Side-chain requirements of a minibinder against an Atopomonas exoribonuclease-like protein

The binding site on the 3'-5' exoribonuclease Rv2179c-like domain-containing protein from Atopomonas posed a problem of mixed chemistry. Aromatic and aliphatic side chains lay among charged residues and accessible backbone groups, so a binder had to cover nonpolar surface without depriving the neighbouring polar atoms of partners. All structures and changes in binding described here came from a computational model of the interface, and none was measured.

Target sequence, possibly a single domain of the protein: MALVFIDTEFTALADDARLISLALVGEGGAPVFYVEVNDHWDETQCSEFVREVVLPQLNMAEDGMGLAEAALALRCFIEALGEHVEIASDAPGWDGAMLEQLFSASGVPWPGRLQRKLRNVGHLRDHLPDSLFPHHALDDAKQLARAWAAL

Starting minibinder, 76 residues: QLEDILDDFRVIFRYASRANFGDNEEVWNAVKYIFRRHGYSEEDYDEFVEEAEDQKDRGGTRSDFERAFEEFVEER

Predicted complex (target, then binder):
Amino acid sequence: MALVFIDTEFTALADDARLISLALVGEGGAPVFYVEVNDHWDETQCSEFVREVVLPQLNMAEDGMGLAEAALALRCFIEALGEHVEIASDAPGWDGAMLEQLFSASGVPWPGRLQRKLRNVGHLRDHLPDSLFPHHALDDAKQLARAWAAL
Amino acid sequence: QLEDILDDFRVIFRYASRANFGDNEEVWNAVKYIFRRHGYSEEDYDEFVEEAEDQKDRGGTRSDFERAFEEFVEER
């Protein structure tokens, strides 16, 4: 079983939130998956916080791709791990909803090796300052992986 | 599943503006969504809102709000 750490950024804290970015970071800090979705949301859907904090950290020229392309890339990343995969999250309801949105809205099948239930690792945040988590999916997922390794 | 709902709730305060929690529509919409996602009824949400408005009227902190939420879900 491979353990990977997820984080997502999305337009707002709402049931109609749209995925902006997603990262997976393997146990031990590698391998790494990161995408920014460029065809699924627009700035008018974003909360003030997201526009002021999340969006300025994006680099769409480097990491941008469409939702369907992102789903296929994530599927390939999962399959390349070569074993059954469990995802760990510090917010399983939010990250789980965004992960499900990625596959359901794109029409790409959920990977057979990917366990549907996310492992809750929210306890990793209990003694860490919020400043270690800048609201960038890749940086935040790496910090979870780092915190896990320090146990 | 108590840990799952509590961690989802804590995300709200990582994303919320620094405005007064009790007056922030985004915070309340997120709380309603979390209740629905974890199998709570709209009546459960309405009851929590009523309890939490006492906290709002007294100028409650993030910690007060989080504790009220934790106590509410533990009772159910």

The starting design engaged the target mainly through its first two helices and Y15 in the loop between them. Each variant was made from the running best, initially this design, and compared with it. All mutations were in the binder.

1. The E26K variant was predicted to be a much weaker binder than the starting design. Binder E26, in helix 2, had formed a hydrogen bond with the backbone of target L13, whereas the lysine variant could not be placed reliably on the target. A carboxylate can accept a hydrogen bond from a backbone amide and a lysine side chain cannot, which may have contributed. The mutation was discarded.

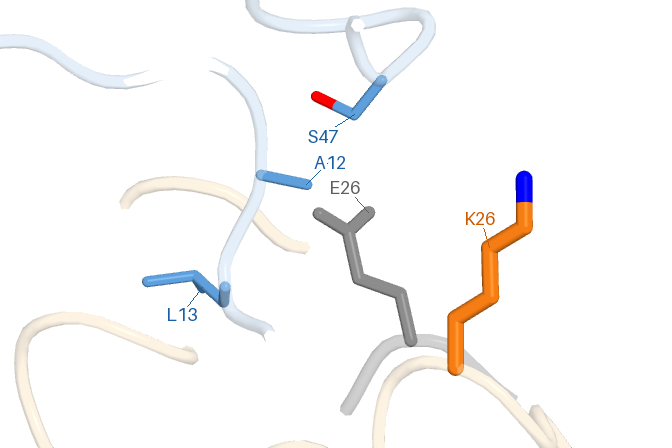
E26K beside target A12, L13 and S47, with the old side chain gray, the new one orange and target residues blue, as in all close-ups. Throughout, dashed lines are the polar contacts of just the one model drawn; the text counts only contacts that most of the models share.

2. With I34S, the binder likely ranked below the running best. The isoleucine in helix 2 had rested against target W94, and no dependable arrangement of the complex emerged with serine. A small polar side chain presumably covered the indole ring poorly. Isoleucine was retained.

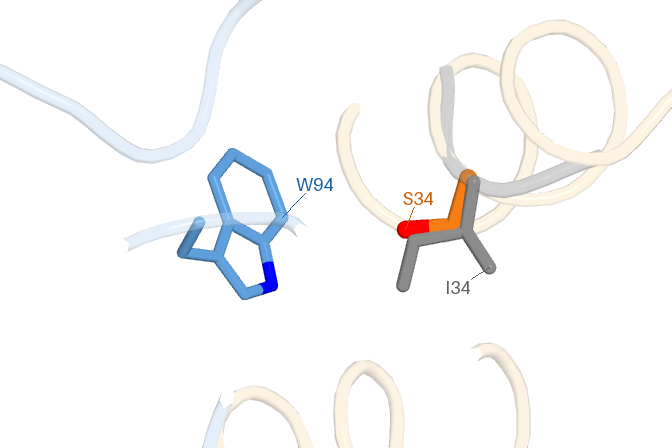
I34S beside target W94.

3. Carrying V11E+E26M+R36A, the binder was impaired in predicted binding, and its position on the target became uncertain. Binder V11, in helix 1, had touched target A91 and W94, so glutamate introduced charge at a nonpolar contact. Methionine removed the carboxylate that had bonded to the backbone of target L13, and alanine removed a salt bridge to target D15. Any of these could have been responsible, and none was kept.

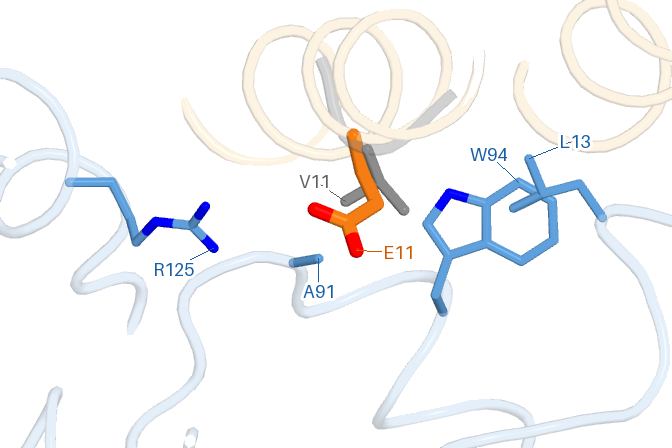
V11E with target L13, A91, W94 and R125.

4. Predicted binding with I34V held. Valine preserved the contact with target W94, and binder R37 also came to lie against that residue. Set beside the serine result, this suggested that position 34 needed nonpolar character more than the full length of isoleucine. The running best was unchanged.

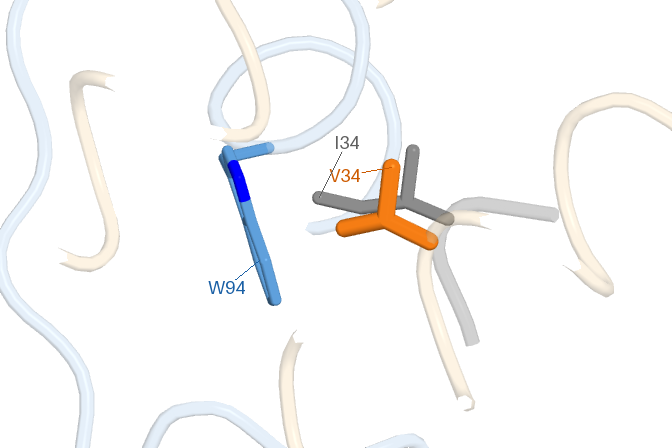
I34V beside target W94.

5. The Q1E+D8N+R36N variant fell far short of the running best in predicted binding and gave no trustworthy complex. Binder Q1 had made no persistent contact, but D8, in helix 1, had hydrogen-bonded to the backbone of target G93 and to W94, while R36 had paired with target D15. The asparagines thus removed charge from established polar contacts. The individual contributions could not be separated, and the variant was dropped.

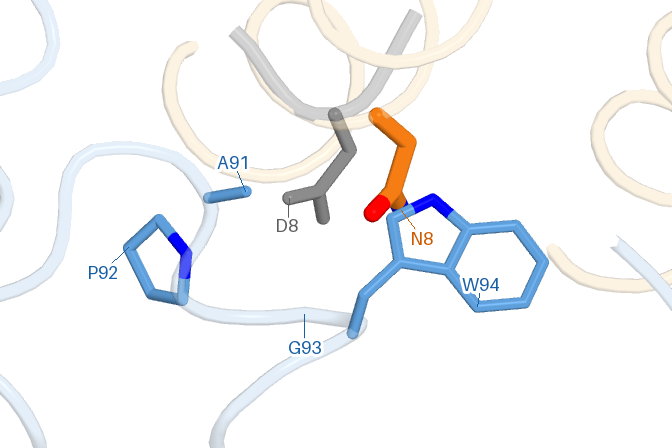
D8N with target A91, P92, G93 and W94.

6. The mutation A30N loosened the binder's predicted hold on the target. Binder A30, in helix 2, had sat against target L13, and the asparagine variant had no well-defined binding mode. A larger, polar side chain was probably hard to accommodate so close to the leucine. Alanine stayed.

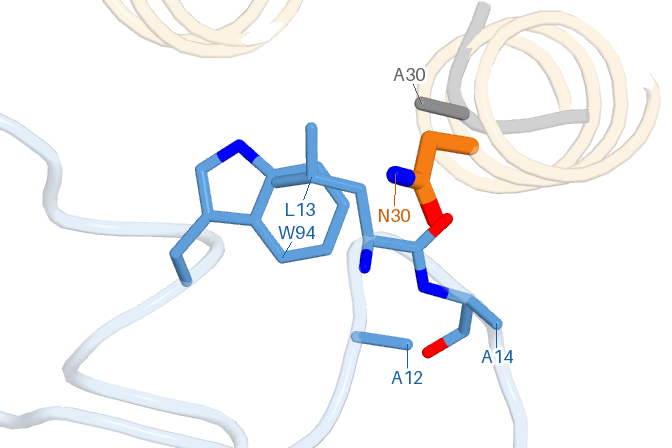
A30N, laid onto the earlier design's pose, with target A12, L13, A14 and W94.

7. Built from the running best, R14H was the weaker binder in the prediction. The arginine in helix 1 had formed a salt bridge with target D90, lain along R125 despite their like charges, and shared a backbone hydrogen bond with H135. With histidine, the complex could not be modelled with confidence. Being shorter and mostly uncharged, histidine plausibly failed to replace the ionic contact, and it was not adopted.

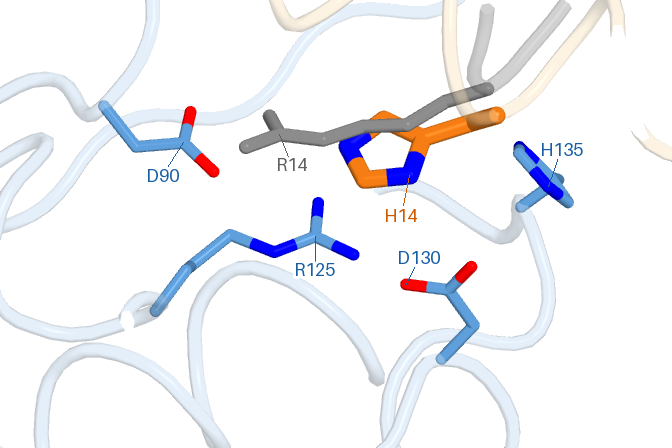
R14H with target D90, R125, D130 and H135.

8. With D7S, the binder likely ranked far above the running best. Serine kept the hydrogen bond that this helix 1 position made to target N120. Binder D4 gained contact with target P92, and binder D8 with A91 and P92, although V11 lost target A91 and R14 lost its bridge to target D90. Removing a carboxylate near the acidic target D90 may have relieved repulsion and let the helix settle closer. D7S became the running best.

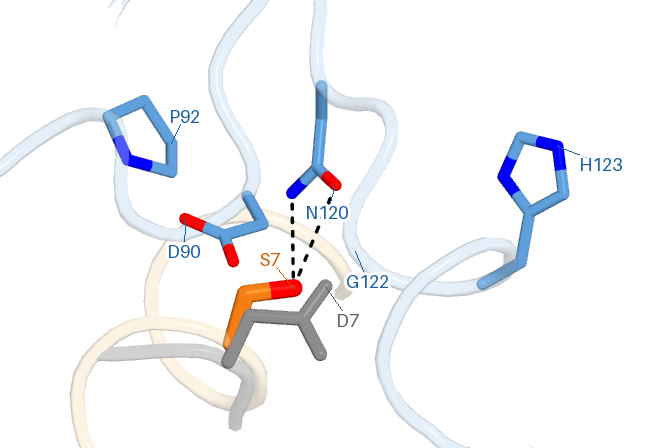
D7S with target D90, P92, N120, G122 and H123.

9. Carrying E3Q+R14T+R37P, the binder was severely impaired in predicted binding. Position 3 kept its backbone hydrogen bond to target N120. Binder R14 had by now paired with target D126, whereas threonine only grazed the surrounding residues. Binder R37 had bonded to the backbone of target G93, touched A97 and bridged to E100; proline did none of this and may also have distorted helix 2. New bonds from binder R10 to target G122 and from binder R62 to target D130 did not compensate. No single mutation could be blamed, and all were discarded.

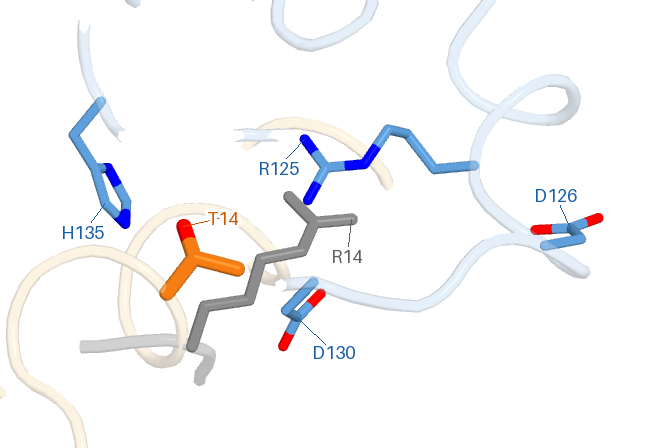
R14T with target R125, D126, D130 and H135.

10. Predicted binding with A30V worsened. Valine touched target L13 and W94, as alanine had in the running best, but binder D8 lost its contacts with target A91 and P92 and its hydrogen bond to the W94 backbone. Binder R14 regained target D90, and Y33 reached target A14. As with asparagine, the added bulk seemed not to fit, here perhaps displacing helix 1. Alanine was again retained.

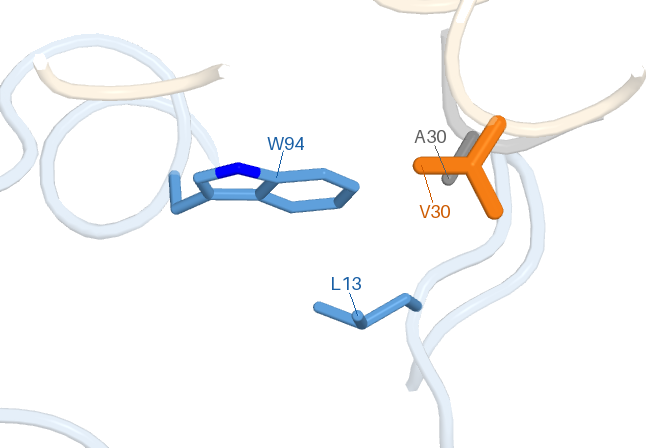
A30V with target L13 and W94.

11. The A30G variant performed like the running best in predicted binding. Glycine made only marginal contact with target L13 and W94, so the alanine methyl group appeared dispensable. Position 30 had thus tolerated shrinking but not enlargement. The mutation was not carried forward from this variant.

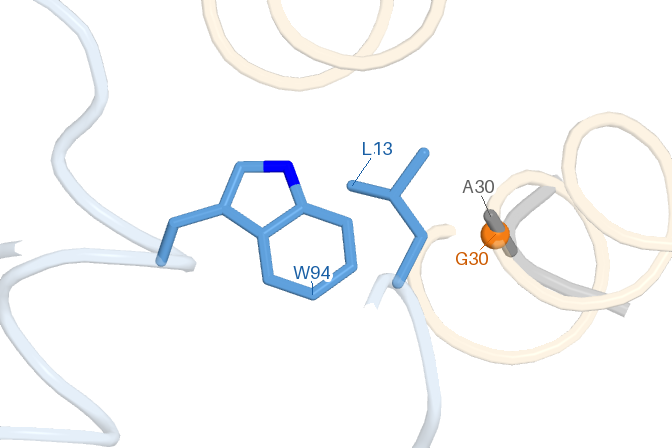
A30G with target L13 and W94.

12. K32R made the predicted hold on the target neither tighter nor looser. Neither side chain at this helix 2 position engaged the target consistently, and the positive charge was conserved, so there was little to alter at the interface. Lysine remained.

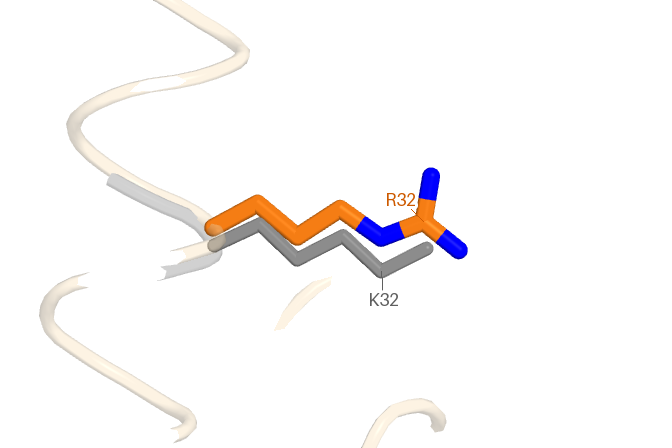
K32R, with no target residue close enough to be drawn.

13. The R14Y variant was computed to be a weaker binder than the running best. Tyrosine hydrogen-bonded to target R125 and lay against R125 and D130, but gave up the salt bridge to D126. Although it removed the like-charge pairing with target R125, the exchange was unfavorable. Together with the histidine result, this implied that a long cation reaching a target aspartate mattered more. Arginine was kept.

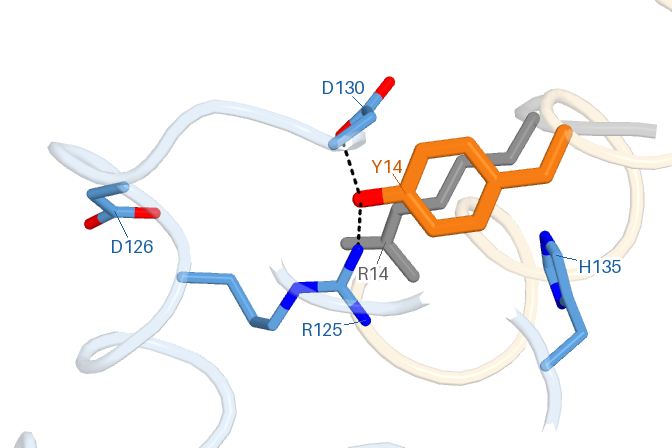
R14Y with target R125, D126, D130 and H135.

14. With Y33T, the binder likely ranked above the running best. Threonine, in helix 2, preserved the tyrosine's contacts with target D15 and W94, added A14, and hydrogen-bonded to the D15 backbone. Its shorter side chain apparently put a hydroxyl within reach of that loop. Binder R37 moved from target G93 to W94, and binder R18 paired with target E52, while D8 lost contact with target P92. Y33T joined D7S in the running best.

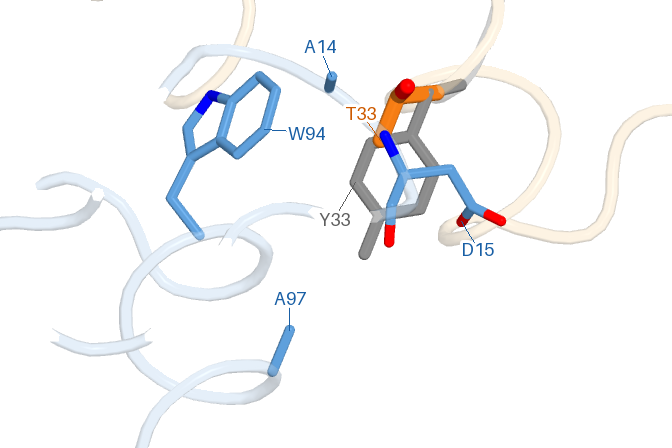
Y33T with target A14, D15, W94 and A97.

15. Carrying E26D, the binder was essentially unchanged in predicted binding. By this stage glutamate only brushed target L13 and S47, and aspartate brushed L13 alone. The bridge from binder R18 to target E52 disappeared without evident cost. Given the earlier lysine result, charge may have mattered more than length here. Glutamate was retained.

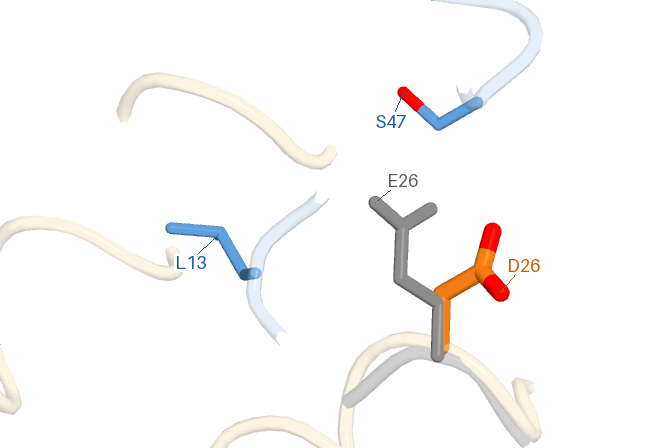
E26D with target L13 and S47.

16. Predicted binding with V11F+A30G+I34V improved. Where binder V11 had touched only target W94, phenylalanine reached F10, L13, A91 and W94. Binder G30 formed a backbone-to-backbone hydrogen bond with target L13, and V34 stayed against W94. Binder Y15 gained contact and a backbone-directed hydrogen bond with target F10 while leaving H135, R14 switched from target D126 to D90, and R18 lost target E52. Fuller nonpolar burial and a closer approach of helix 2 offered a plausible explanation. A30G and I34V had each been neutral in earlier designs, but V11F was never tested alone, so the gain belonged to the combination, which became the running best.

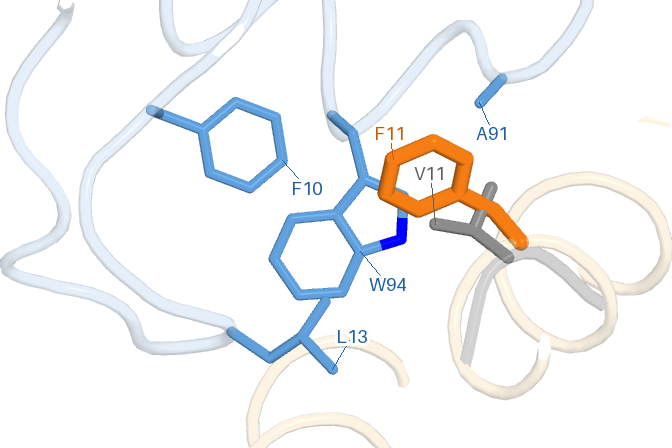
V11F with target F10, L13, A91 and W94.

17. The R10K+N29S+Q55E variant matched the running best in predicted binding. Lysine preserved the salt bridge from helix 1 to target D126, and position 55, in helix 3, remained out of steady contact. Serine turned a glancing contact between position 29 and target L13 into a hydrogen bond with its backbone. The new bond brought no net benefit in this combination, which was not adopted.

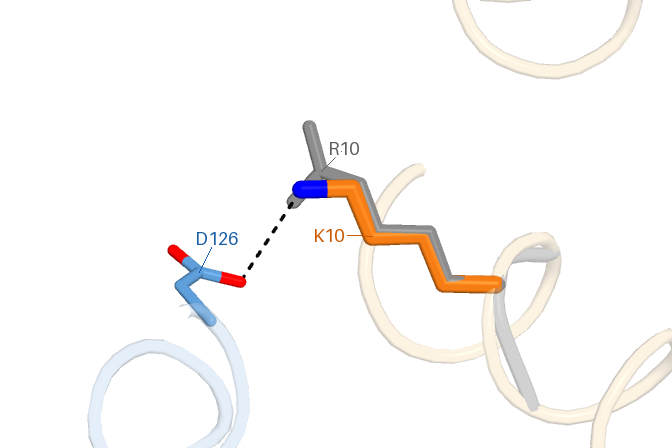
R10K beside target D126.

18. Y15R loosened the predicted hold on the target. The tyrosine had hydrogen-bonded to target E9 and the F10 backbone while nestling among F10, L13, F49, V50 and V54. Arginine formed a salt bridge with target E9 but kept only L13 and F49 of the nonpolar group. New contacts from binder I12 to target L13 and W94, and from R14 to target D126, did not make up the difference. The pocket seemed better served by a ring with a polar tip, and tyrosine stayed.

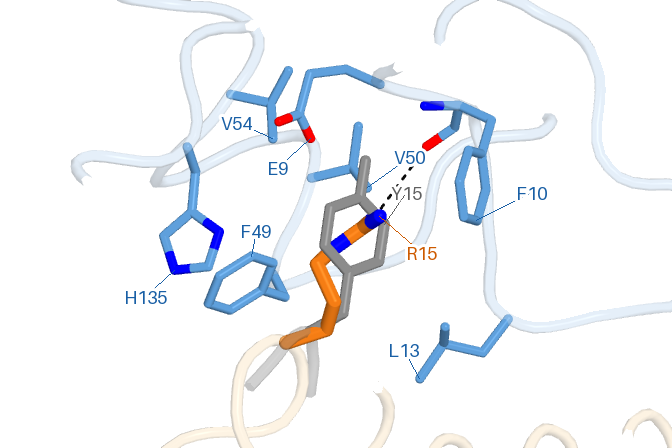
Y15R with target E9, F10, L13, F49, V50, V54 and H135.

19. The E3D variant was predicted to be neither stronger nor weaker than the running best. Both residues made a backbone hydrogen bond to target N120, a contact that glutamine had also preserved and that probably depended little on the side chain. The mutation was not kept.

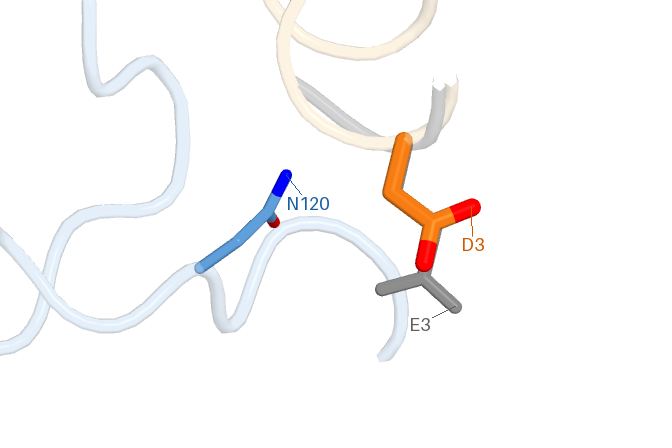
E3D beside target N120.

The best design overall was the variant from paragraph 16, carrying D7S+V11F+A30G+Y33T+I34V. Its interface was modelled with confidence, and it was predicted to bind far better than the starting design.

Final sequence: QLEDILSDFRFIFRYASRANFGDNEEVWNGVKTVFRRHGYSEEDYDEFVEEAEDQKDRGGTRSDFERAFEEFVEER

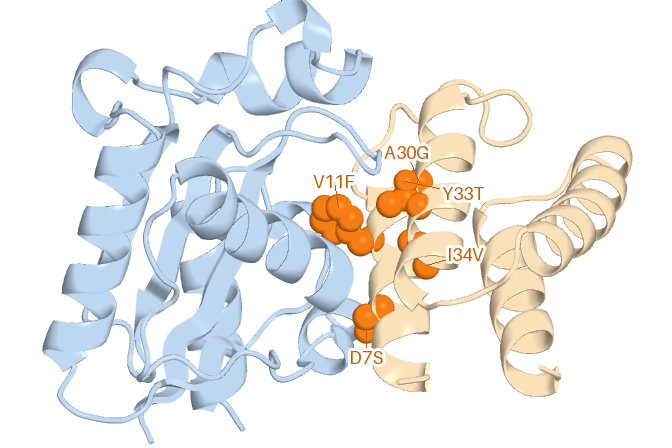
The final complex, with the target pale blue, the binder pale orange and side chains that differ from the start as orange spheres.

The predictions favored a binder that covered the nonpolar surface around target L13 and W94 with side chains of closely matched size. Binder position 34 suited isoleucine or valine, and position 30 suited glycine or alanine. Phenylalanine at 11 spanned this surface, although its benefit was seen only in combination. Tyrosine at 15 filled the adjoining pocket while bonding to target E9.

Around this core, the predictions favored small hydroxyl-bearing residues at binder positions 7 and 33, facing target N120 and the D15 backbone, and arginine at 14, within reach of target D90 or D126. Either acidic residue served at 26. Binder D8 beside target G93 and W94, a cation at 10 facing target D126, and R36 and R37 near target D15 completed the main polar contacts, though none was tested alone. The changes to avoid were enlargement at 30, serine at 34, lysine at 26, histidine or tyrosine at 14, and arginine at 15, even where the substitution offered a new hydrogen bond or salt bridge.